Q: A tryptophan on the target, glutathione S-transferase from a Gammaproteobacteria bacterium, lies against the second helix of a 76-residue minibinder.

Target sequence: MTILYGNGQSRSFRALWALEEANMRYEYKHVDLGLGGEGSAPDKKYLSLNSQGKVPVLTDGDLVLTESAAILNYIAALKPSSHLVPENDPALRARYDQISFFVLSELEQPLWTSGKHRFALPEKVRVLAVLDTAHWDLARQ

Starting binder: VPSLKELLEIAAKKLKEAAKELEEVLEESAKKQGNPDAKIDKKAVLTMLALMVFSVAAAAGDDDDDDAADFLKLLQ

This is the structural model for those sequences.
């Protein structure tokens, strides 16, 4: 049984999109972020799935996956007719991974740094000069 | 200090370039699997990569969904 633990406006969209594209049966379990109690991210049961208390987490039998990009790649591999992940070729898979890691490390990270220092971090730890660094990192790619 | 919209515009351009490279990899993979006529779904490839970067707008507690919608339009 495939279970996706998520929160609506988060990286959970990666996994939700992949599950819908694969036409997979799954159960969605909502996780409240930042609050204690049953079914929340601080809940002890949830922390046993992801020690950082983050979303998304996917479970599929005994498999427990964190990292939304890894979840997306797993689901794409389950639907080989989609042709979204190379099959049975380590060199082609390496080129696929190179592109994916570039997108995550060189495109997402500068955007996330900008978002953190604009919105997500407590105001006292925001450093606005970092926004210029994020722009330089992104533009040079 | 550049706006988030400016950064999203730069990212969209580079995402489109990455998507074309990925399409080539996937097209070669299909040929090696004996399916040289397979059509790679370019929109699905671009969507997959775009979702890798979309979390910034969602995580930011967006005051306005326009930034996310604008990013998706840039990919069309």
């Amino acid at each position: 049984m495939t279970i996706l633990y998520g929160n609506g406006q988060s990286r959970s969209f990666r996994a939700l999109w992949a599950l819908e594209e694969a036409n997979m049966r799954y159960e969605y379990k909502h996780v409240d972020l930042g609050l204690g109690g049953e079914g929340s991210a601080p809940d002890k049961k949830y922390l046993s799935l992801n020690s950082q208390g983050k979303v998304p987490v996917l479970t599929d039998g005994d498999l427990v996956l964190t990292e939304s990009a890894a979840i997306l790649n797993y689901i794409a591999a389950l639907k080989p007719s989609s042709h979204l992940v190379p099959e049975n070729d380590p060199a082609l898979r390496a080129r696929y991974d190179q592109i994916s890691f570039f997108v995550l490390s060189e495109l997402e990270q500068p955007l996330w740094t900008s978002g953190k220092h604009r919105f997500a971090l407590p105001e006292k730890v925001r450093v606005l000069a970092v926004l210029d660094t994020a722009h330089w990192d992104l533009a040079r790619q | 200090v550049p706006s988030l919209k400016e950064l999203l515009e730069i990212a969209a351009k580079k995402l489109k370039e990455a998507a074309k490279e990925l399409e080539e990899v996937l097209e070669e993979s299909a040929k090696k699997q004996g399916n040289p006529d397979a059509k790679i779904d370019k929109k699905a490839v671009l969507t997959m990569l775009a979702l890798m970067v979309f979390s910034v707008a969602a995580a930011a507690g967006d005051d306005d969904d326009d930034d996310a919608a604008d990013f998706l339009k840039l990919l069309q």

How should the results be read?

A: All structures and binding effects are predictions, and experiments might disagree. Each trial is compared with the working design, the best so far. Mutated residues are the binder's, and the residues they touch are the target's.

Q: In the first helix, Val25 touches target Leu92 and Arg95. Judge Val25→Ile: does binding drop?

A: No, it is predicted to hold steady. Isoleucine also reaches Tyr96, apparently for little gain, so valine stays.

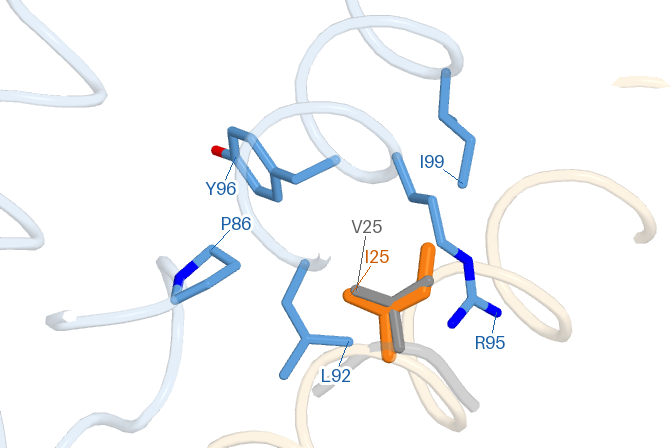
Val25→Ile near target Leu92, Arg95 and Tyr96, with the old side chain gray, the new orange and target residues blue. These views use one predicted model apiece and draw its polar contacts as dashes; a bond that most other predictions lack is treated as absent in the text.

Q: Gln33 hydrogen-bonds to the target's Glu87 backbone, and Ala58 grazes Gln9 and Ser10. Do Gln33→Glu and Ala58→Asp, together with Val25→Ile, make a better binder?

A: No, the prediction is no different. Asp58 hydrogen-bonds to Ser10, while Glu33 gives up the backbone bond and touches Asn88. Gains and losses may cancel.

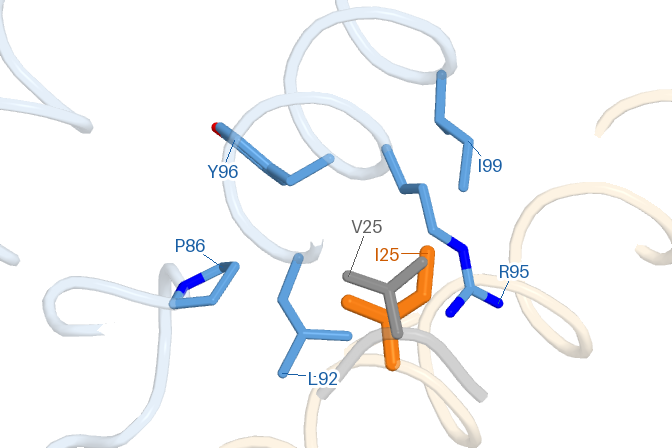
Val25→Ile near target Leu92 and Arg95.

Q: Leu26 rests on the target's His83–Pro86 loop, Leu49 grazes Val103, and Val56 meets Leu111 and Trp112. What do Leu26→Asp, Leu49→Gly and Val56→Phe do?

A: They greatly weaken predicted binding, leaving no reliable placement. Charge against a largely nonpolar loop, glycine in a helix or crowding could each be responsible.

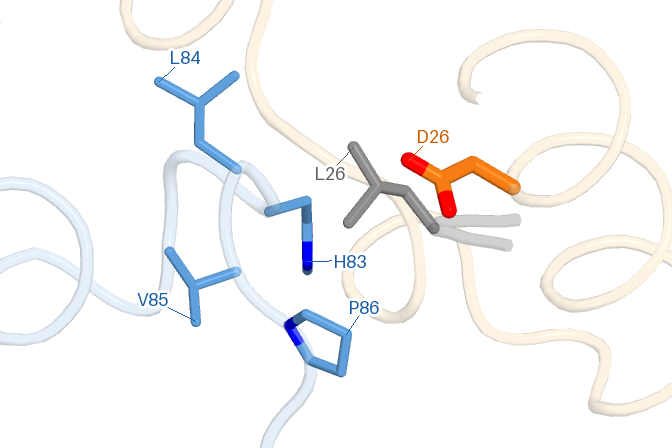
Leu26→Asp laid onto the earlier pose, beside target His83 to Pro86.

Q: Leu7 touches target His135 and Leu138, Phe54 touches Phe13, and Asp67 has no lasting partner. How would binding shift with Leu7→Asp, Phe54→Ile and Asp67→Tyr?

A: It would probably strengthen, and all three enter the working design. Asp7 keeps both neighbors and hydrogen-bonds to His135, Tyr67 reaches Phe119, and Ile54 loses steady contact. Carboxylate suits a histidine partner, but no mutation can be credited alone.

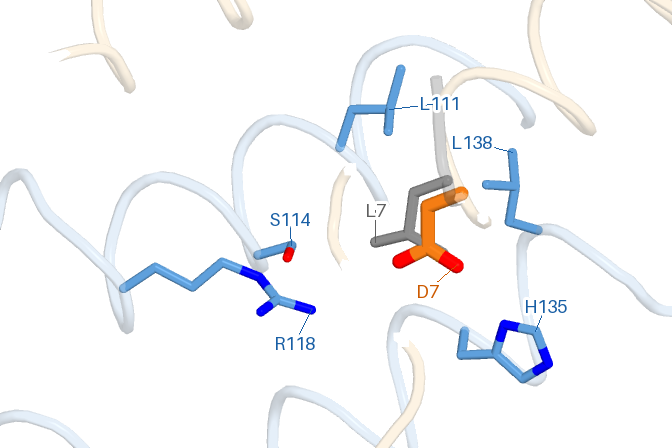
Leu7→Asp near target His135 and Leu138.

Q: In the second helix, Met52 touches target Ser100, Val103 and Leu104, and its backbone hydrogen-bonds to Arg14. Judge Met52→Phe: does binding drop?

A: No, it climbs in the prediction, and Phe52 is carried forward. The ring meets different partners: Ser10, Arg11, Glu108 and Trp112. Its flat face probably suits the tryptophan and arginine.

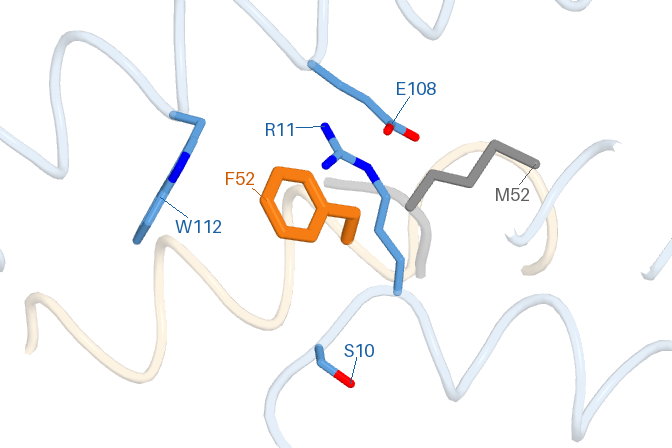
Met52→Phe near target Arg11, Glu108 and Trp112, with the old binder laid onto the new pose.

Q: Met48 contacts target Trp17 and Leu72, while Ala59 and Ala60 contact Phe119. Do Met48→Phe, Ala59→Asn and Ala60→Gly improve the binder?

A: No, they make a worse one, as modelled. Phe48 adds Leu84 and Tyr96, but Asn59 and Gly60 only brush Phe119. Looser packing there or a less stable helix may be the cost.

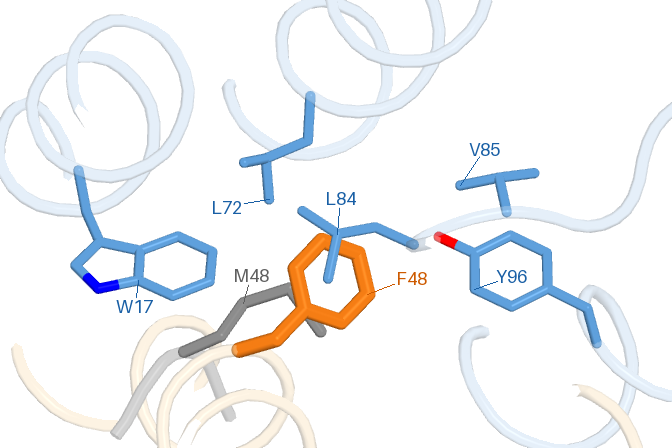
Met48→Phe near target Trp17, Leu72, Leu84 and Tyr96.

Q: Leu4 now lies against target Arg118. What does Leu4→Arg do to binding?

A: It weakens predicted binding. Arginine touches Phe119 as well as Arg118, but plausibly suffers from placing like charges together.

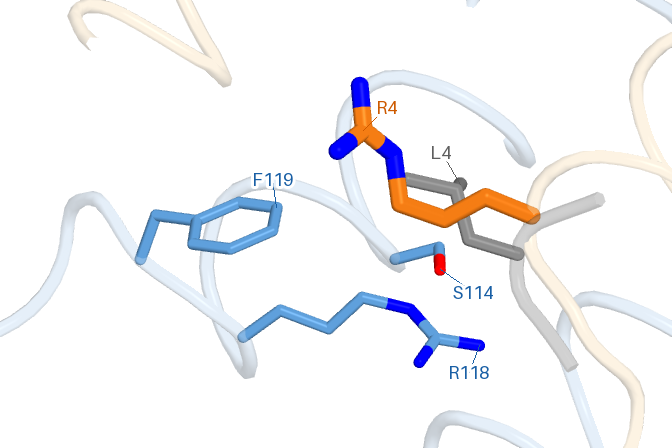
Leu4→Arg near target Arg118 and Phe119.

Q: Val25 touches target Leu92 and Arg95, Phe52 sits by Arg11 and Trp112, and Ala59 meets Phe119. How would binding shift with Val25→Trp, Phe52→Met and Ala59→Trp?

A: It would likely weaken sharply. The binder moves, Trp25 loses Leu92, Met52 returns to Val103 and Leu104, and Trp59 spreads from Trp112 to Ala120. Undoing Phe52 probably contributes, and the bulky tryptophans may too.

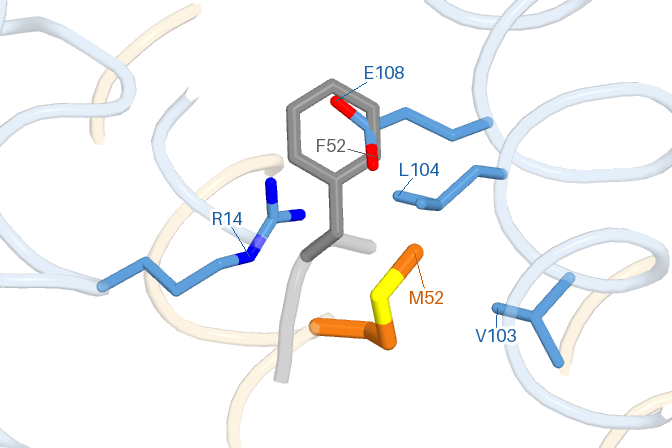
Phe52→Met near target Val103 and Leu104, with the old binder laid onto the new pose.

Q: Ser55 touches target Gln9. Judge Ser55→Asp: does binding drop?

A: Yes, it is predicted to drop. Aspartate moves to Ser10 and Arg11 without forming a salt bridge, so its charge may be poorly compensated.

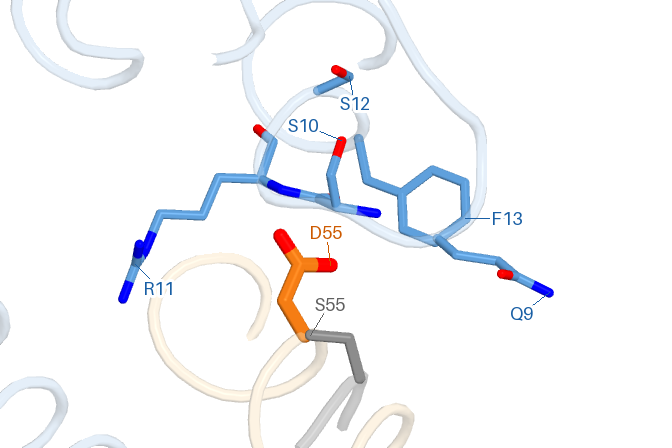
Ser55→Asp near target Gln9, Ser10 and Arg11.

Q: Binder Glu21 grazes target Ile99, Asn35 grazes His83, and Met48 contacts Trp17 and Leu72. Do Glu21→Asn, Asn35→Ser and Met48→Leu make a better binder?

A: No, a worse one by prediction. All keep their partners, so the contacts don't explain the loss.

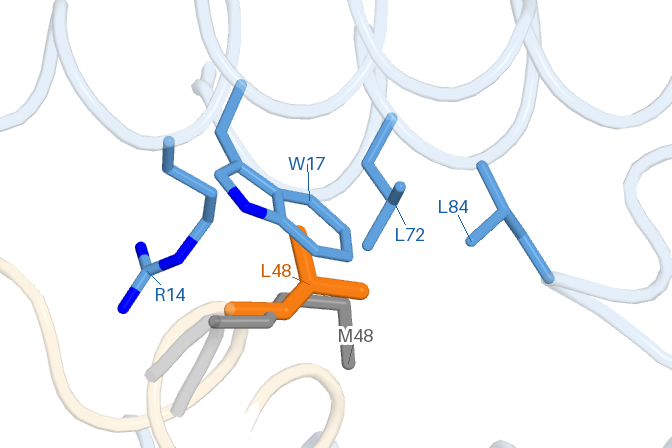
Met48→Leu near target Trp17 and Leu72.

Q: Leu22 nestles against target Tyr96 and Ile99. What does Leu22→Ile do?

A: It weakens computed binding, although both partners remain. Branching next to the backbone may fit this spot, or the helix, less well.

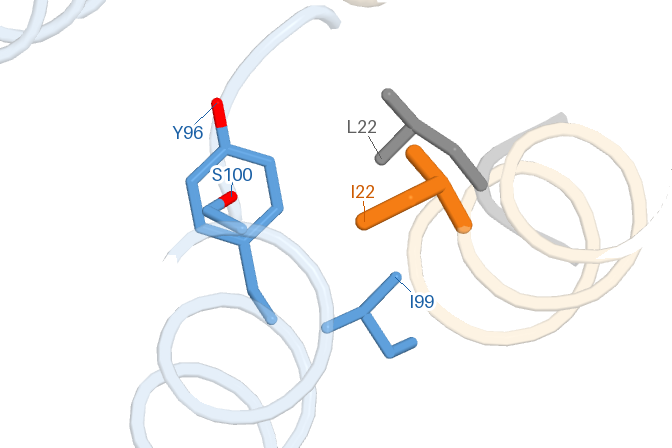
Leu22→Ile near target Tyr96 and Ile99.

Q: How would binding shift with Leu4→Ala, at the contact with target Arg118?

A: It would likely weaken. Alanine still touches Arg118 but offers less surface. Taken with the arginine trial, this suggests a need for uncharged bulk.

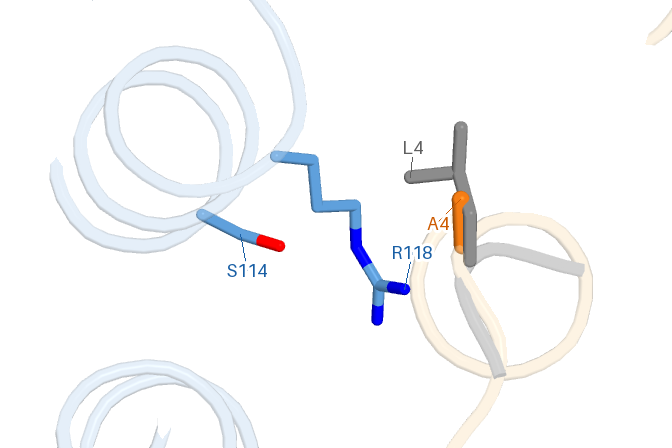
Leu4→Ala near target Ser114 and Arg118.

Q: Binder Glu21 only skims target Ile99. Judge Glu21→Ser: does binding drop?

A: No, predicted binding holds steady. Serine settles against Ile99, and the charge seems dispensable. The working design keeps glutamate.

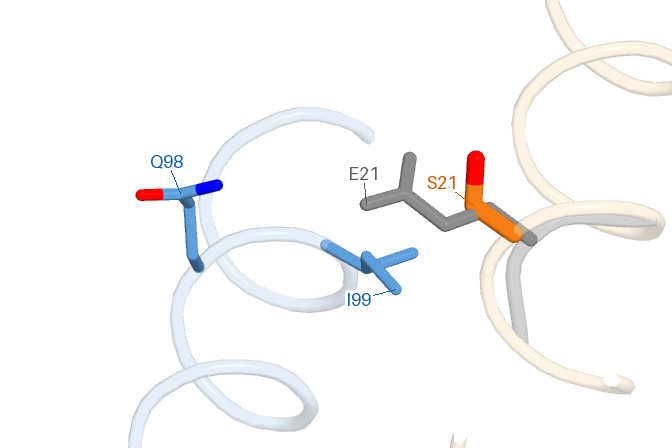
Glu21→Ser near target Gln98 and Ile99.

Q: Ala59 touches target Phe119. Does Ala59→Glu make a better binder?

A: No, it's no different in the model, so alanine stays. Glutamate keeps the contact, perhaps through its carbon chain with the charge facing water.

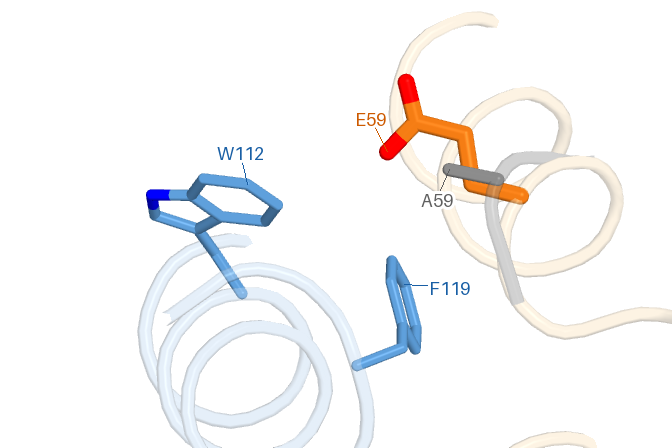
Ala59→Glu near target Trp112 and Phe119.

Q: Leu22 meets target Tyr96 and Ile99, Val25 meets Leu92 and Arg95, and Ala30 has no regular partner. What do Leu22→Val, Val25→Gly and Ala30→Arg do?

A: They weaken predicted binding severely, and the binder shifts. Val22 loses Tyr96, Gly25 just brushes Arg95, and Arg30 finds no steady partner. Shrinking neighboring nonpolar side chains probably undermines this patch.

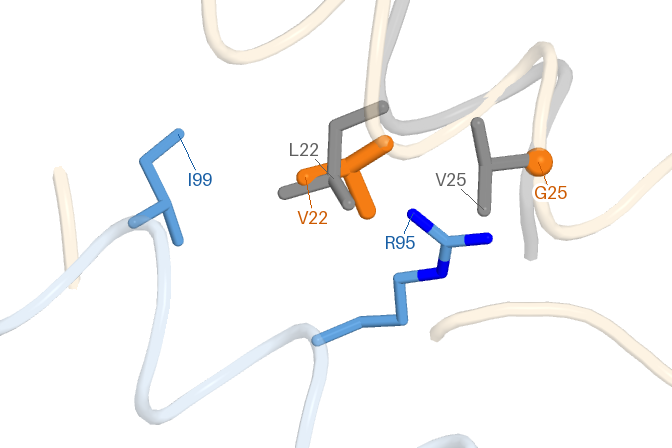
Leu22→Val and Val25→Gly near target Arg95 and Ile99, with the old binder laid onto the new pose.

Q: Leu49 touches target Val103, and Ala59 and Ala60 touch Phe119. How would binding shift with Leu49→Lys, Ala59→Phe and Ala60→Ile?

A: It would likely weaken. The binder repositions, Lys49 and Ile60 lose steady contact, and Phe59 turns to Leu111, Trp112 and Gly115. Charge beside Val103 or added bulk could be responsible.

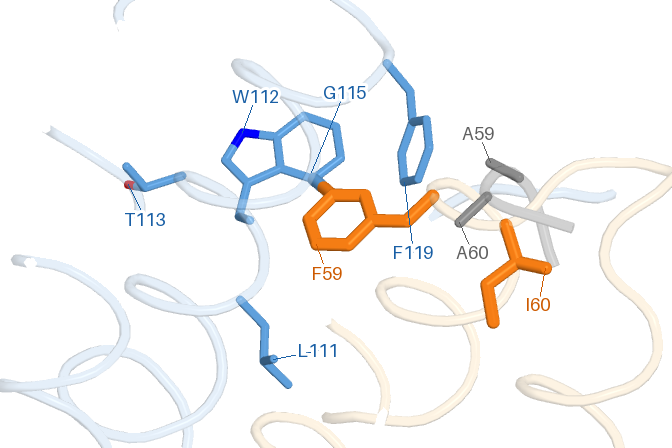
Ala59→Phe and Ala60→Ile near target Trp112 and Phe119.

Q: Binder Lys14 touches target Leu107 and hydrogen-bonds to the Leu138 backbone. Judge Lys14→Met: does binding drop?

A: No, it is expected to hold steady, and lysine stays. Methionine contacts Phe102, Leu107 and Gln141, perhaps making up for the lost hydrogen bond.

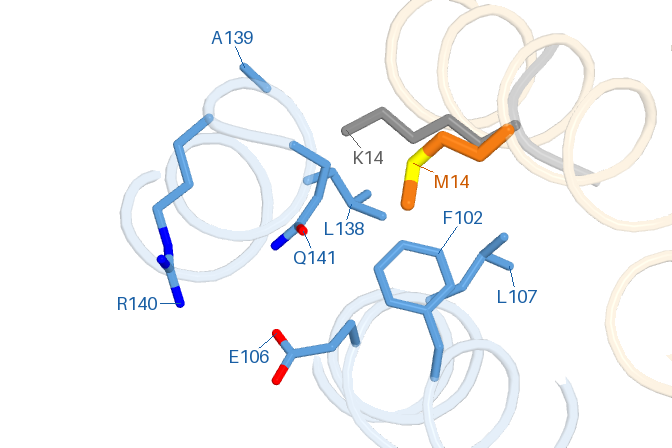
Lys14→Met near target Phe102, Leu107 and Gln141.

Q: Phe52 contacts target Ser10, Arg11, Glu108 and Trp112. Does Phe52→Gln make a better binder?

A: No, a worse one in the prediction. Like methionine, glutamine lies by Arg14, Val103 and Leu104 and misses Trp112, which suggests that the ring matters.

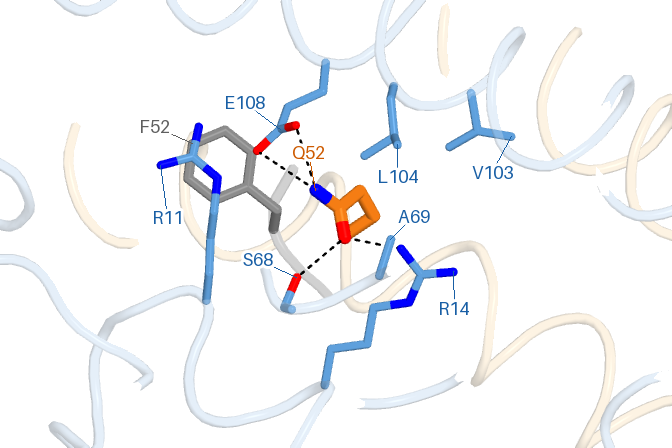
Phe52→Gln near target Arg14, Val103 and Leu104.

Q: Binder Ala11 grazes target Leu111, Leu15 touches Val103 and Leu107, and Leu49 touches Val103. What do Ala11→Arg, Leu15→Phe and Leu49→Phe do?

A: They weaken predicted binding greatly. Both phenylalanines keep their partners and the new arginine reaches Pro110, Leu111 and Leu138, but binder Asp7 loses His135 and Leu138. The added bulk may pry the first helix away.

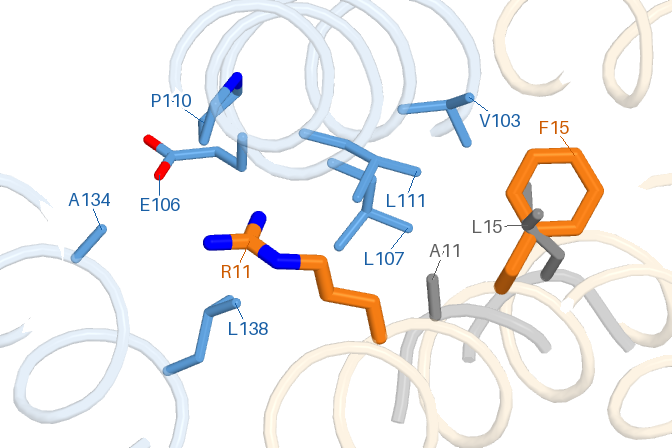
Ala11→Arg and Leu15→Phe near target Val103, Leu107, Leu111 and Leu138.

Q: Which design is best overall?

A: The one carrying Leu7→Asp, Met52→Phe, Phe54→Ile and Asp67→Tyr. It is predicted to bind better than the start, with a confidently modelled interface.

Final binder: VPSLKEDLEIAAKKLKEAAKELEEVLEESAKKQGNPDAKIDKKAVLTMLALFVISVAAAAGDDDDDYAADFLKLLQ

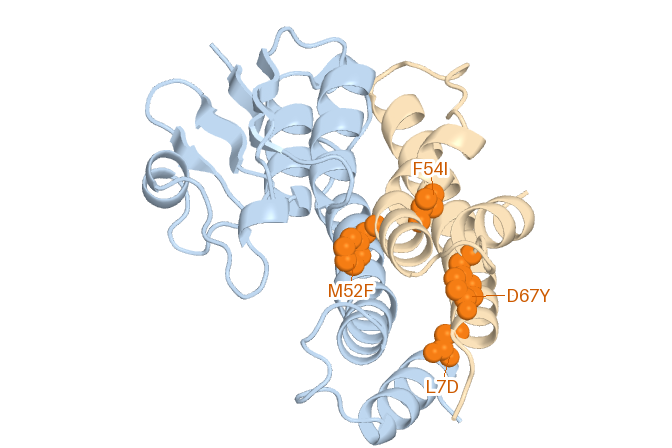
The final complex, with the target pale blue, the binder pale orange and changed side chains as orange spheres.

Q: What does this target want from a binder?

A: The predictions favor an aromatic ring at binder position 52, against target Arg11 and Trp112, and leucines at 4, against Arg118, and 22, against Tyr96 and Ile99. Position 25 takes valine or isoleucine, and 55 prefers serine to aspartate. Positions 14, 21 and 59 tolerate some change.

Other preferences rest on combined trials. They favor Asp7 beside target His135, a small residue at 11, and nonpolar Leu15, Leu26, Met48 and Leu49 along the hydrophobic surface. Ile54 and Tyr67 come with Asp7, but neither holds a steady target contact in the final model.

The predictions discourage positive charge beside target Arg118, shrinking the nonpolar contacts, glycine in the helices, and enlarging several interface residues at once.